Student: What surface does this minibinder cover on its target, a bacterial Nudix hydrolase domain-containing protein?

The target sequence: MKVENKINVRVRLVIIHNRKVLVQYRQKGDYYHYIGGHLEYGETIETACIRETKEECGNGVDFDFQKILYIRDFIKPDEDEHSLELFILGSIDKTGKLDGLKDPEHSDGSVWLAWLDIDNLPDNLLPKTLSPKLLRDFNSGFPKEGEYIGEIE

The starting binder: SRRRHLLEYIFRLFRKLIEAIEEVAEKGYMTEEDRKEIERLARVLIKALKAYLNGDDEDDLYYAFQ

Tutor: It covers strands bearing the target's Arg10, Arg12, Arg26 and Phe74, an acidic stretch from Asp78 to Glu81, and the N-terminal segment. All structures and binding changes here come from computed predictions, not measurements. Each candidate is compared with its parent, the best design so far.

Student: Binder Arg2 forms salt bridges with target Glu56, Asp103 and Glu105, while binder Arg3 grazes that last glutamate. Does R2A+R3L favour binding or disfavour it?

Tutor: Neither, the prediction suggests, so the parent stays. Neither replacement holds a contact, so those bridges seem dispensable here.

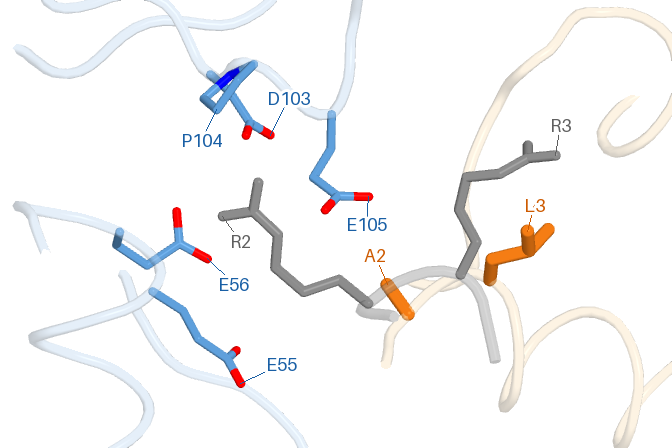
R2A+R3L near target Glu56, Asp103 and Glu105, with old side chains gray, new ones orange and target residues blue. Each close-up shows one of several predicted models, with close polar atoms joined by dashes; some don't hold up in repeat predictions, and the text doesn't count them.

Student: Binder Ser1 grazes target Glu105, Asp57 pairs with target Arg26, and Glu58 with target Arg10. Is S1N+D57N+E58H harmful or helpful?

Tutor: Harmful, as modelled. His58 hydrogen-bonds to target Arg10, but both salt bridges disappear. These arginines probably prefer negatively charged partners.

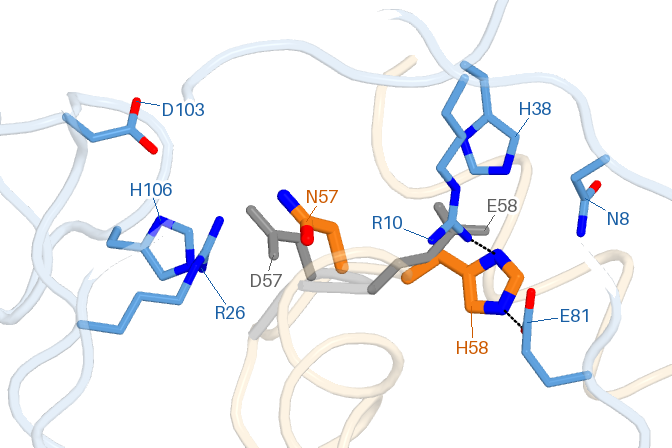
D57N+E58H near target Arg10, Arg26 and His38.

Student: Binder Asp59 bridges target Arg12 and Arg26, and Phe65 rests against target Lys76. Would D59E+F65M hurt binding?

Tutor: No, it is predicted to help, and this becomes the parent. Glu59 bridges target Arg10 and Arg12, while Met65 settles against target Phe74, Glu79 and Glu81. Longer reach and greater flexibility, respectively, may contribute.

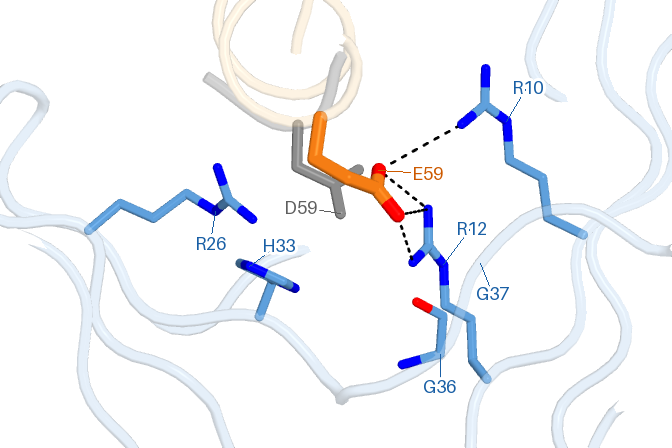
D59E near target Arg10, Arg12 and Arg26.

Student: Binder Glu58 engages target Arg10 and His38, while Tyr62 lies across the strands, hydrogen-bonding to target Glu85. Does E58S+Y62W cost us anything?

Tutor: Yes, predicted binding drops. Ser58 loses the salt bridge, and Trp62 keeps some packing without the hydrogen bond. Either loss could matter.

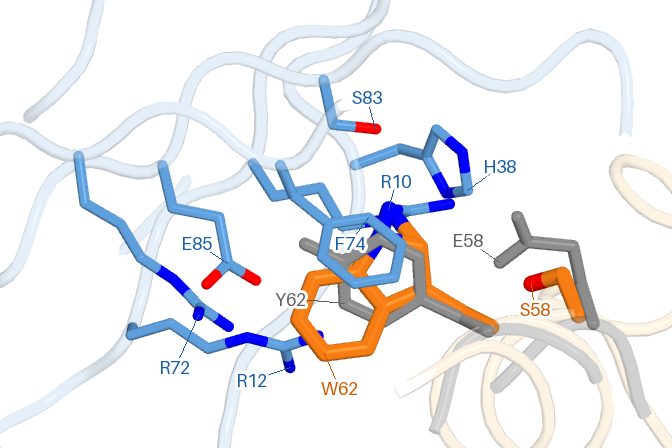
E58S+Y62W near target Arg10, His38, Phe74 and Glu85.

Student: Binder Arg2 has its three acidic partners, Arg15 touches target Val3, and Glu58 bridges target Arg10. Is R2K+R15M+E58D a stronger binder than the parent, or a weaker one?

Tutor: Stronger, by prediction, and it is carried forward. Lys2 bridges target Glu52 and Glu56 and bonds to target Gly36's backbone, while Met15 still touches target Val3. The shorter Asp58 keeps its bridge without crowding target Glu81, perhaps easing repulsion.

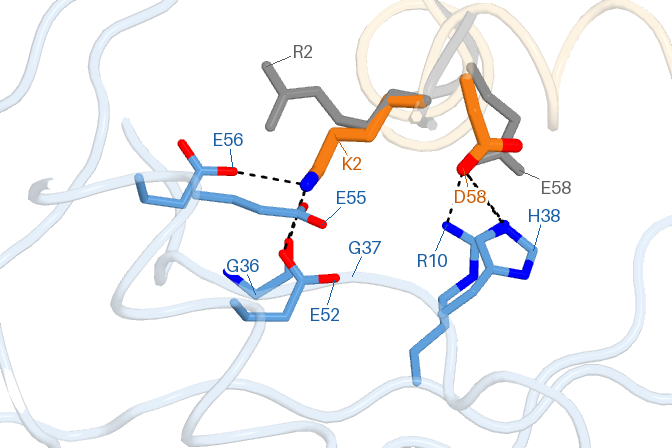
R2K+E58D near target Arg10, Gly36, Glu52 and Glu56.

Student: Consider H5S+K47H+D60L+M65Y. The old residues contact target Glu40, Glu79, Arg26 and Phe74, respectively. Does it raise, lower or preserve binding?

Tutor: It lowers predicted binding sharply. No reliable placement emerges, so contacts cannot explain it, though removing two salt bridges is a plausible cause.

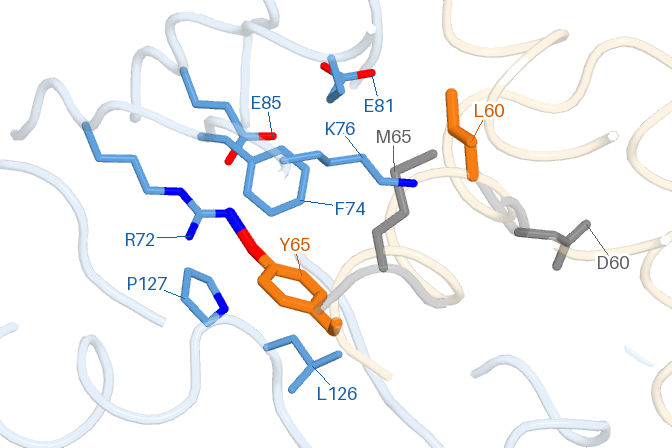
D60L+M65Y with target Arg72, Phe74 and Lys76.

Student: Binder Arg12 bridges target Asp80, Met15 touches target Val3, and Asp58 bridges target Arg10. Does R12Y+M15R+D58S favour binding or disfavour it?

Tutor: It is predicted to disfavour it. Tyr12 hydrogen-bonds to target Lys6 and Asp80, and Arg15 keeps the valine contact. Ser58 hardly reaches its partners, which may be the costly part.

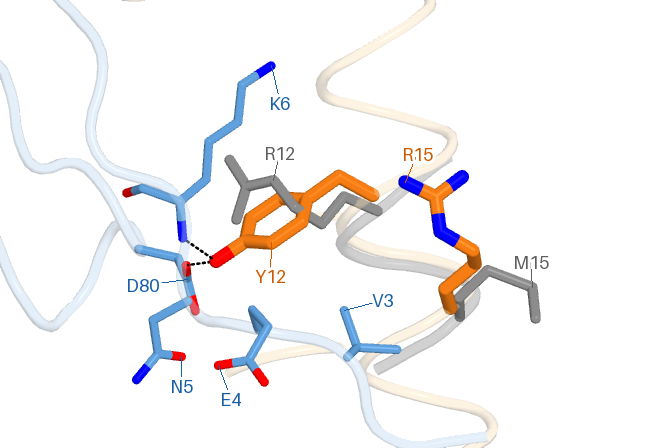
R12Y+M15R near target Val3, Lys6 and Asp80.

Student: Binder Arg40 bonds to the backbone of target Pro77 and Asp78, and Asp58 holds target Arg10 and His38. Is R40D+D58H harmful or helpful?

Tutor: Very harmful, as computed. Asp40 makes no lasting contact, and His58 only leans on target His38. Besides losing bonds, this puts an acid near the acidic stretch, where repulsion is likely.

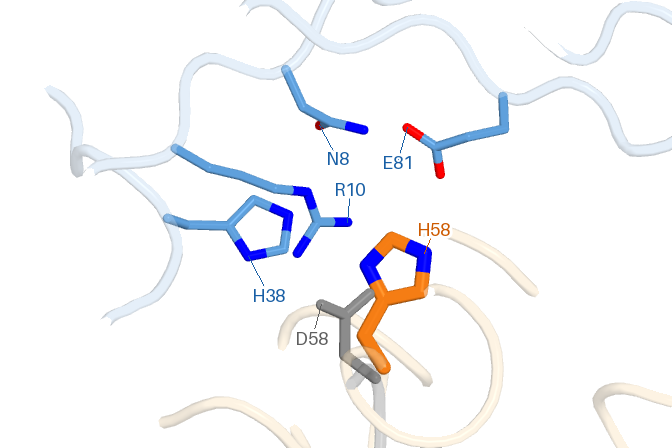
D58H near target Arg10, His38 and Glu81.

Student: Would K2S+R4N+V44F+N54E hurt? Binder Lys2 and Arg4 bridge target glutamates, Val44 touches target Glu79, and Asn54's backbone bonds to target Lys28.

Tutor: Yes, it's predicted to hurt. Phe44 adds contact with target Asp78, but binder Ser2 and Asn4 disengage and Glu54 merely brushes the lysine. The extra packing apparently cannot repay the polar losses.

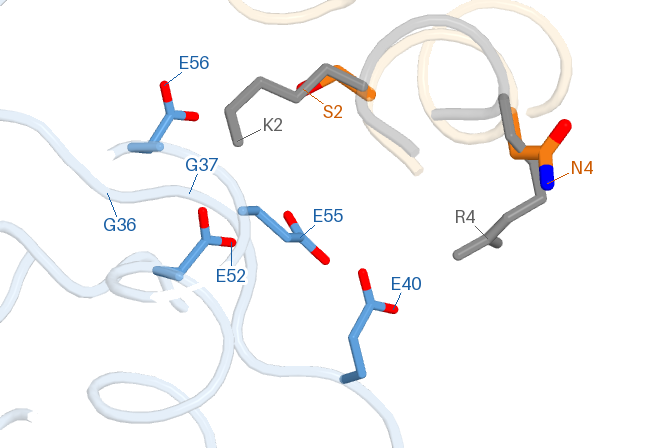
K2S+R4N near target Glu40, Glu52 and Glu56.

Student: Binder Phe11 has no regular target partner, Asp58 bridges target Arg10, and Met65 lies against target Phe74. Does F11E+D58A+M65F cost anything?

Tutor: Yes, modelled binding weakens. Glu11 stays unengaged and Phe65 keeps methionine's partners, so suspicion falls on Ala58's missing bridge, though an effect on the binder's fold is possible.

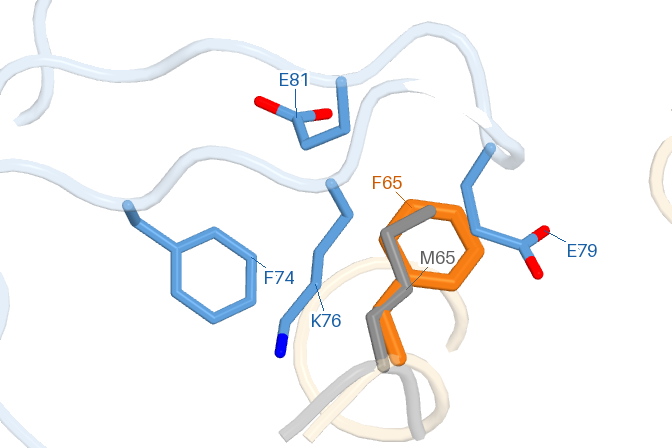
M65F near target Phe74, Glu79 and Glu81.

Student: Binder Asn54 bonds to target Lys28, while binder Glu59 and Asp60 together bridge target Arg10, Arg12 and Arg26. Is N54Y+E59V+D60A stronger than the parent, or weaker?

Tutor: Far weaker in the prediction, with no dependable bound arrangement. Removing two acids probably leaves the arginine cluster poorly matched.

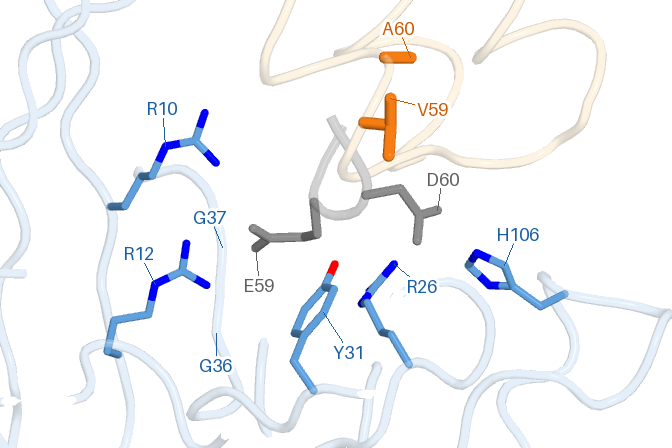
E59V+D60A laid onto the parent's pose, near target Arg10, Arg12 and Arg26.

Student: Consider D58T+Y62E+M65Y+Q66A. Binder Asp58 bridges target Arg10, and the other three all touch target Phe74. Does binding rise, fall or hold?

Tutor: Predicted binding falls steeply. Thr58 loses the bridge, and binder Tyr65 and Ala66 lose contact. Glu62 bridges target Arg10 but sits near target Glu81, so repulsion may compound the lost packing.

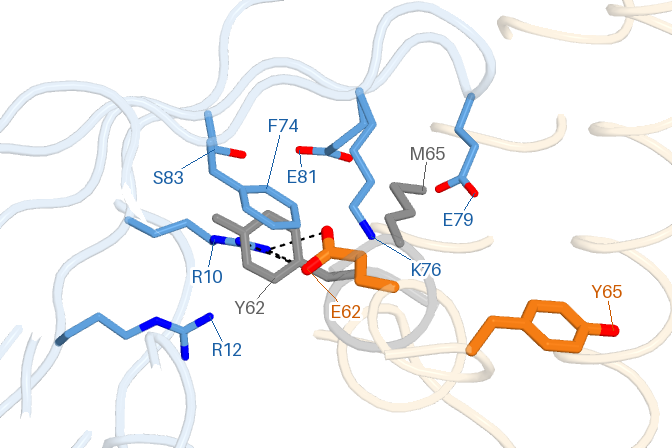
Y62E+M65Y near target Arg10, Phe74 and Glu81.

Student: Binder Tyr9 and Glu19 bond to the target backbone at Glu79 and Val3, binder Arg12 bridges target Asp80, and Tyr29 has no regular partner. Does Y9T+R12Y+E19A+Y29E favour binding or disfavour it?

Tutor: It favours predicted binding, giving a new parent. Binder Thr9, Ala19 and Glu29 make little or no contact. Tyr12 nestles against target Val3 and Lys6, hydrogen-bonding to that lysine's backbone and target Asp80. That fit may explain the gain, although R12Y also appears in the losing candidate with D58S and is never tested alone.

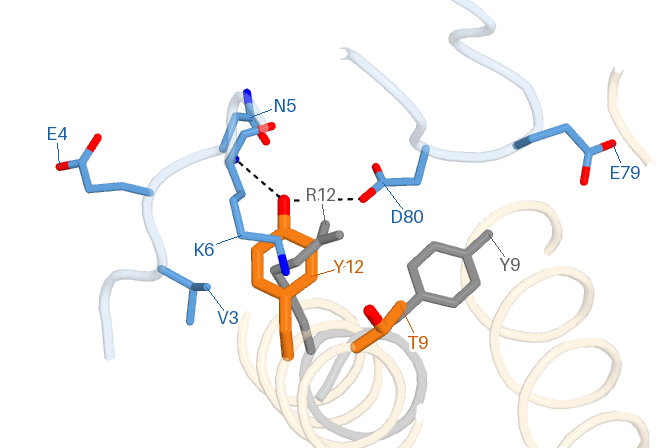
Y9T+R12Y near target Val3, Lys6, Glu79 and Asp80.

Student: Binder Lys47 bridges target Glu79, Asp60 bridges target Arg26, and Tyr62 covers the strands. Is K47F+D60W+Y62D harmful or helpful?

Tutor: Severely harmful, by prediction. The binder's position becomes uncertain, so I can only suspect the combined loss of two charges and a well-packed ring.

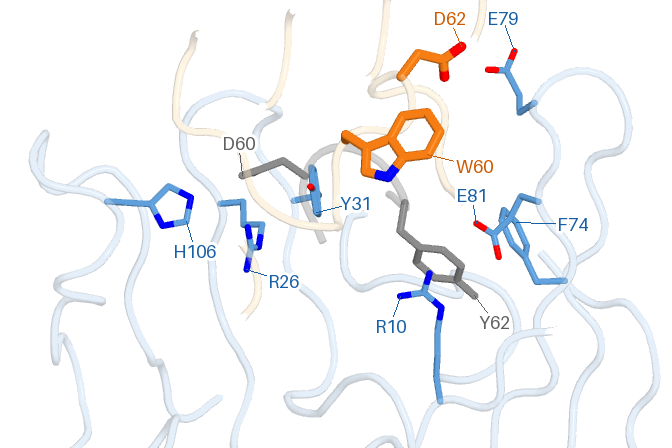
D60W+Y62D laid onto the parent's pose, near target Arg10, Arg26 and Phe74.

Student: Binder Arg43 engages target Asp78 and Glu79, and Tyr62 presses against target Arg10, Phe74, Glu81, Ser83 and Glu85. Would R43M+Y62Q hurt?

Tutor: Yes, it is expected to. Met43 lets go, while Gln62 hydrogen-bonds to target Arg10, Arg12 and Glu85 but packs only against target Phe74. Those bonds seemingly cannot replace both ring and charge.

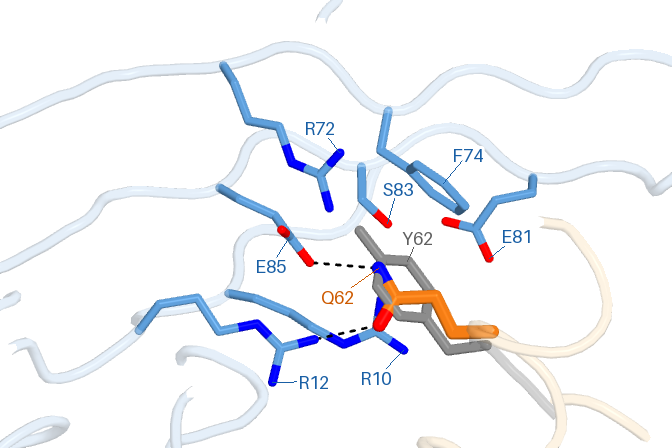
Y62Q near target Arg10, Arg12, Phe74 and Glu85.

Student: Binder Glu22 bonds to target Met1's backbone, Arg43 bridges target Glu79, and Asp58 bridges target Arg10. Does E22I+R43K+D58Y cost anything?

Tutor: Yes, computed binding declines. Ile22 barely reaches the target, and Tyr58 bonds to target Glu81 but loses the bridge. Lys43 disengages despite its charge, suggesting that arginine's reach matters there.

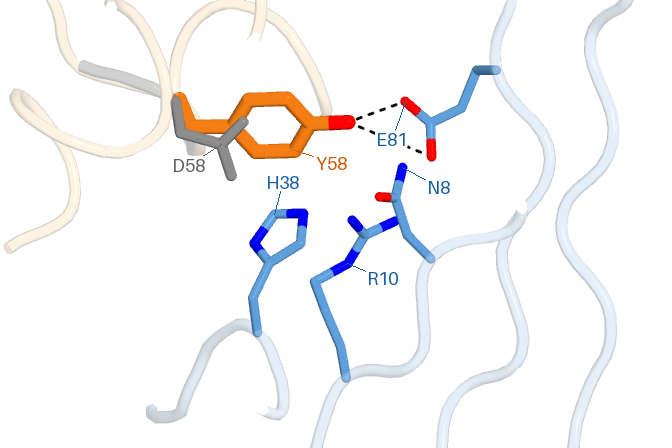
D58Y near target Arg10, His38 and Glu81.

Student: Binder Arg43 holds the acidic stretch, Asp60 engages target Arg26 and His106, and Tyr62 bonds to target Glu85. Is R43K+D60N+Y62Q stronger or weaker than the parent?

Tutor: Much weaker, as modelled. Lys43 again disengages, Gln62 packs less, and Asn60 keeps only a hydrogen bond to target Arg26. The drop exceeds that of R43M+Y62Q, hinting that Asp60's charge matters.

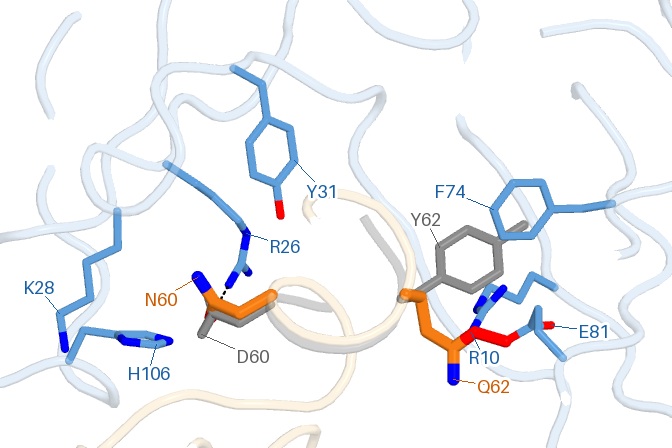
D60N+Y62Q near target Arg10, Arg26, Phe74 and His106.

Student: Consider K2Q+R3V+K16G+E22F. Binder Lys2 bridges target Glu52 and Glu56, Arg3 skims target Glu105, Lys16 holds target Val3, Asn5 and Asp80, and Glu22 bonds to target Met1. Does it raise, lower or preserve binding?

Tutor: It lowers predicted binding greatly. Phe22 rests on target Met1, but the other replacements make only glancing contact. The lost lysine bridges probably matter, and glycine may also destabilise the helix.

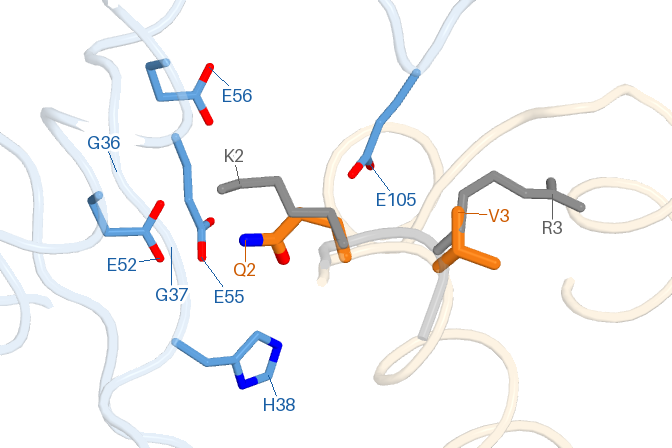
K2Q+R3V near target Glu52, Glu56 and Glu105.

Student: Binder Lys16 bridges target Asp80, binder Ile18 and Glu22 contact target Met1, and Asp58 bridges target Arg10. Does K16F+I18V+E22R+D58H favour binding or disfavour it?

Tutor: It strongly disfavours predicted binding. Phe16 touches only target Val3, binder Val18 and Arg22 disengage, and His58 offers target Arg10 just a hydrogen bond. Two lost salt bridges and a looser hold on the N-terminus could explain it.

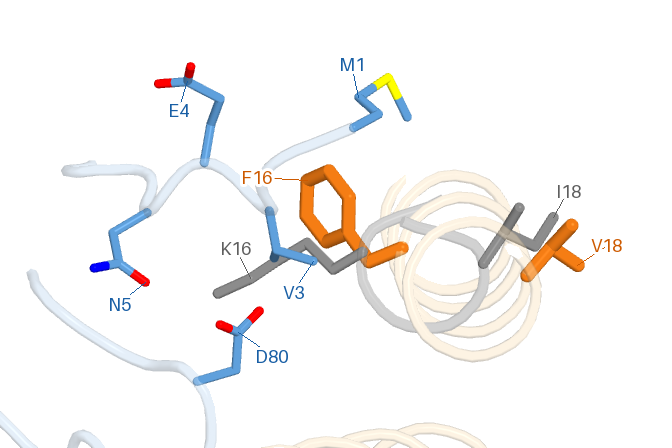
K16F+I18V near target Met1, Val3, Asn5 and Asp80.

Student: Which design comes out best overall?

Tutor: The one combining D59E+F65M, R2K+R15M+E58D and Y9T+R12Y+E19A+Y29E. It is predicted to bind far better than the start, with a confidently modelled interface.

Its sequence: SKRRHLLETIFYLFMKLIAAIEEVAEKGEMTEEDRKEIERLARVLIKALKAYLNGDDDEDLYYAMQ

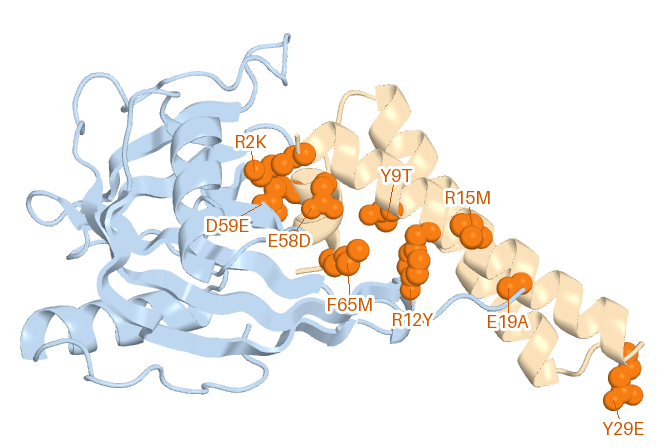
The whole final complex, with the target pale blue, the binder pale orange and side chains that differ from the start as orange spheres.

Student: What does this target want from a binder?

Tutor: The substitutions come in groups, so individual roles are inferred. The predictions favour acids at binder positions 58 to 60, ideally Asp, Glu and Asp among those tried, facing target Arg10, Arg12 and Arg26. Beside them, they favour binder Tyr62 and Met65 packing around target Phe74.

Opposite the target's acidic stretch, they favour positive charge from binder Lys16, Arg40, Arg43 and Lys47, with binder Tyr12 against the N-terminal segment. Binder Lys2 suits target Glu52 and Glu56, although the original arginine there is dispensable.

They argue against neutralising the three acids, replacing Tyr62, or giving up the basic residues facing the acidic stretch. Every candidate without an acid at position 58 is predicted to bind worse than its parent, even when the replacement makes hydrogen bonds of its own.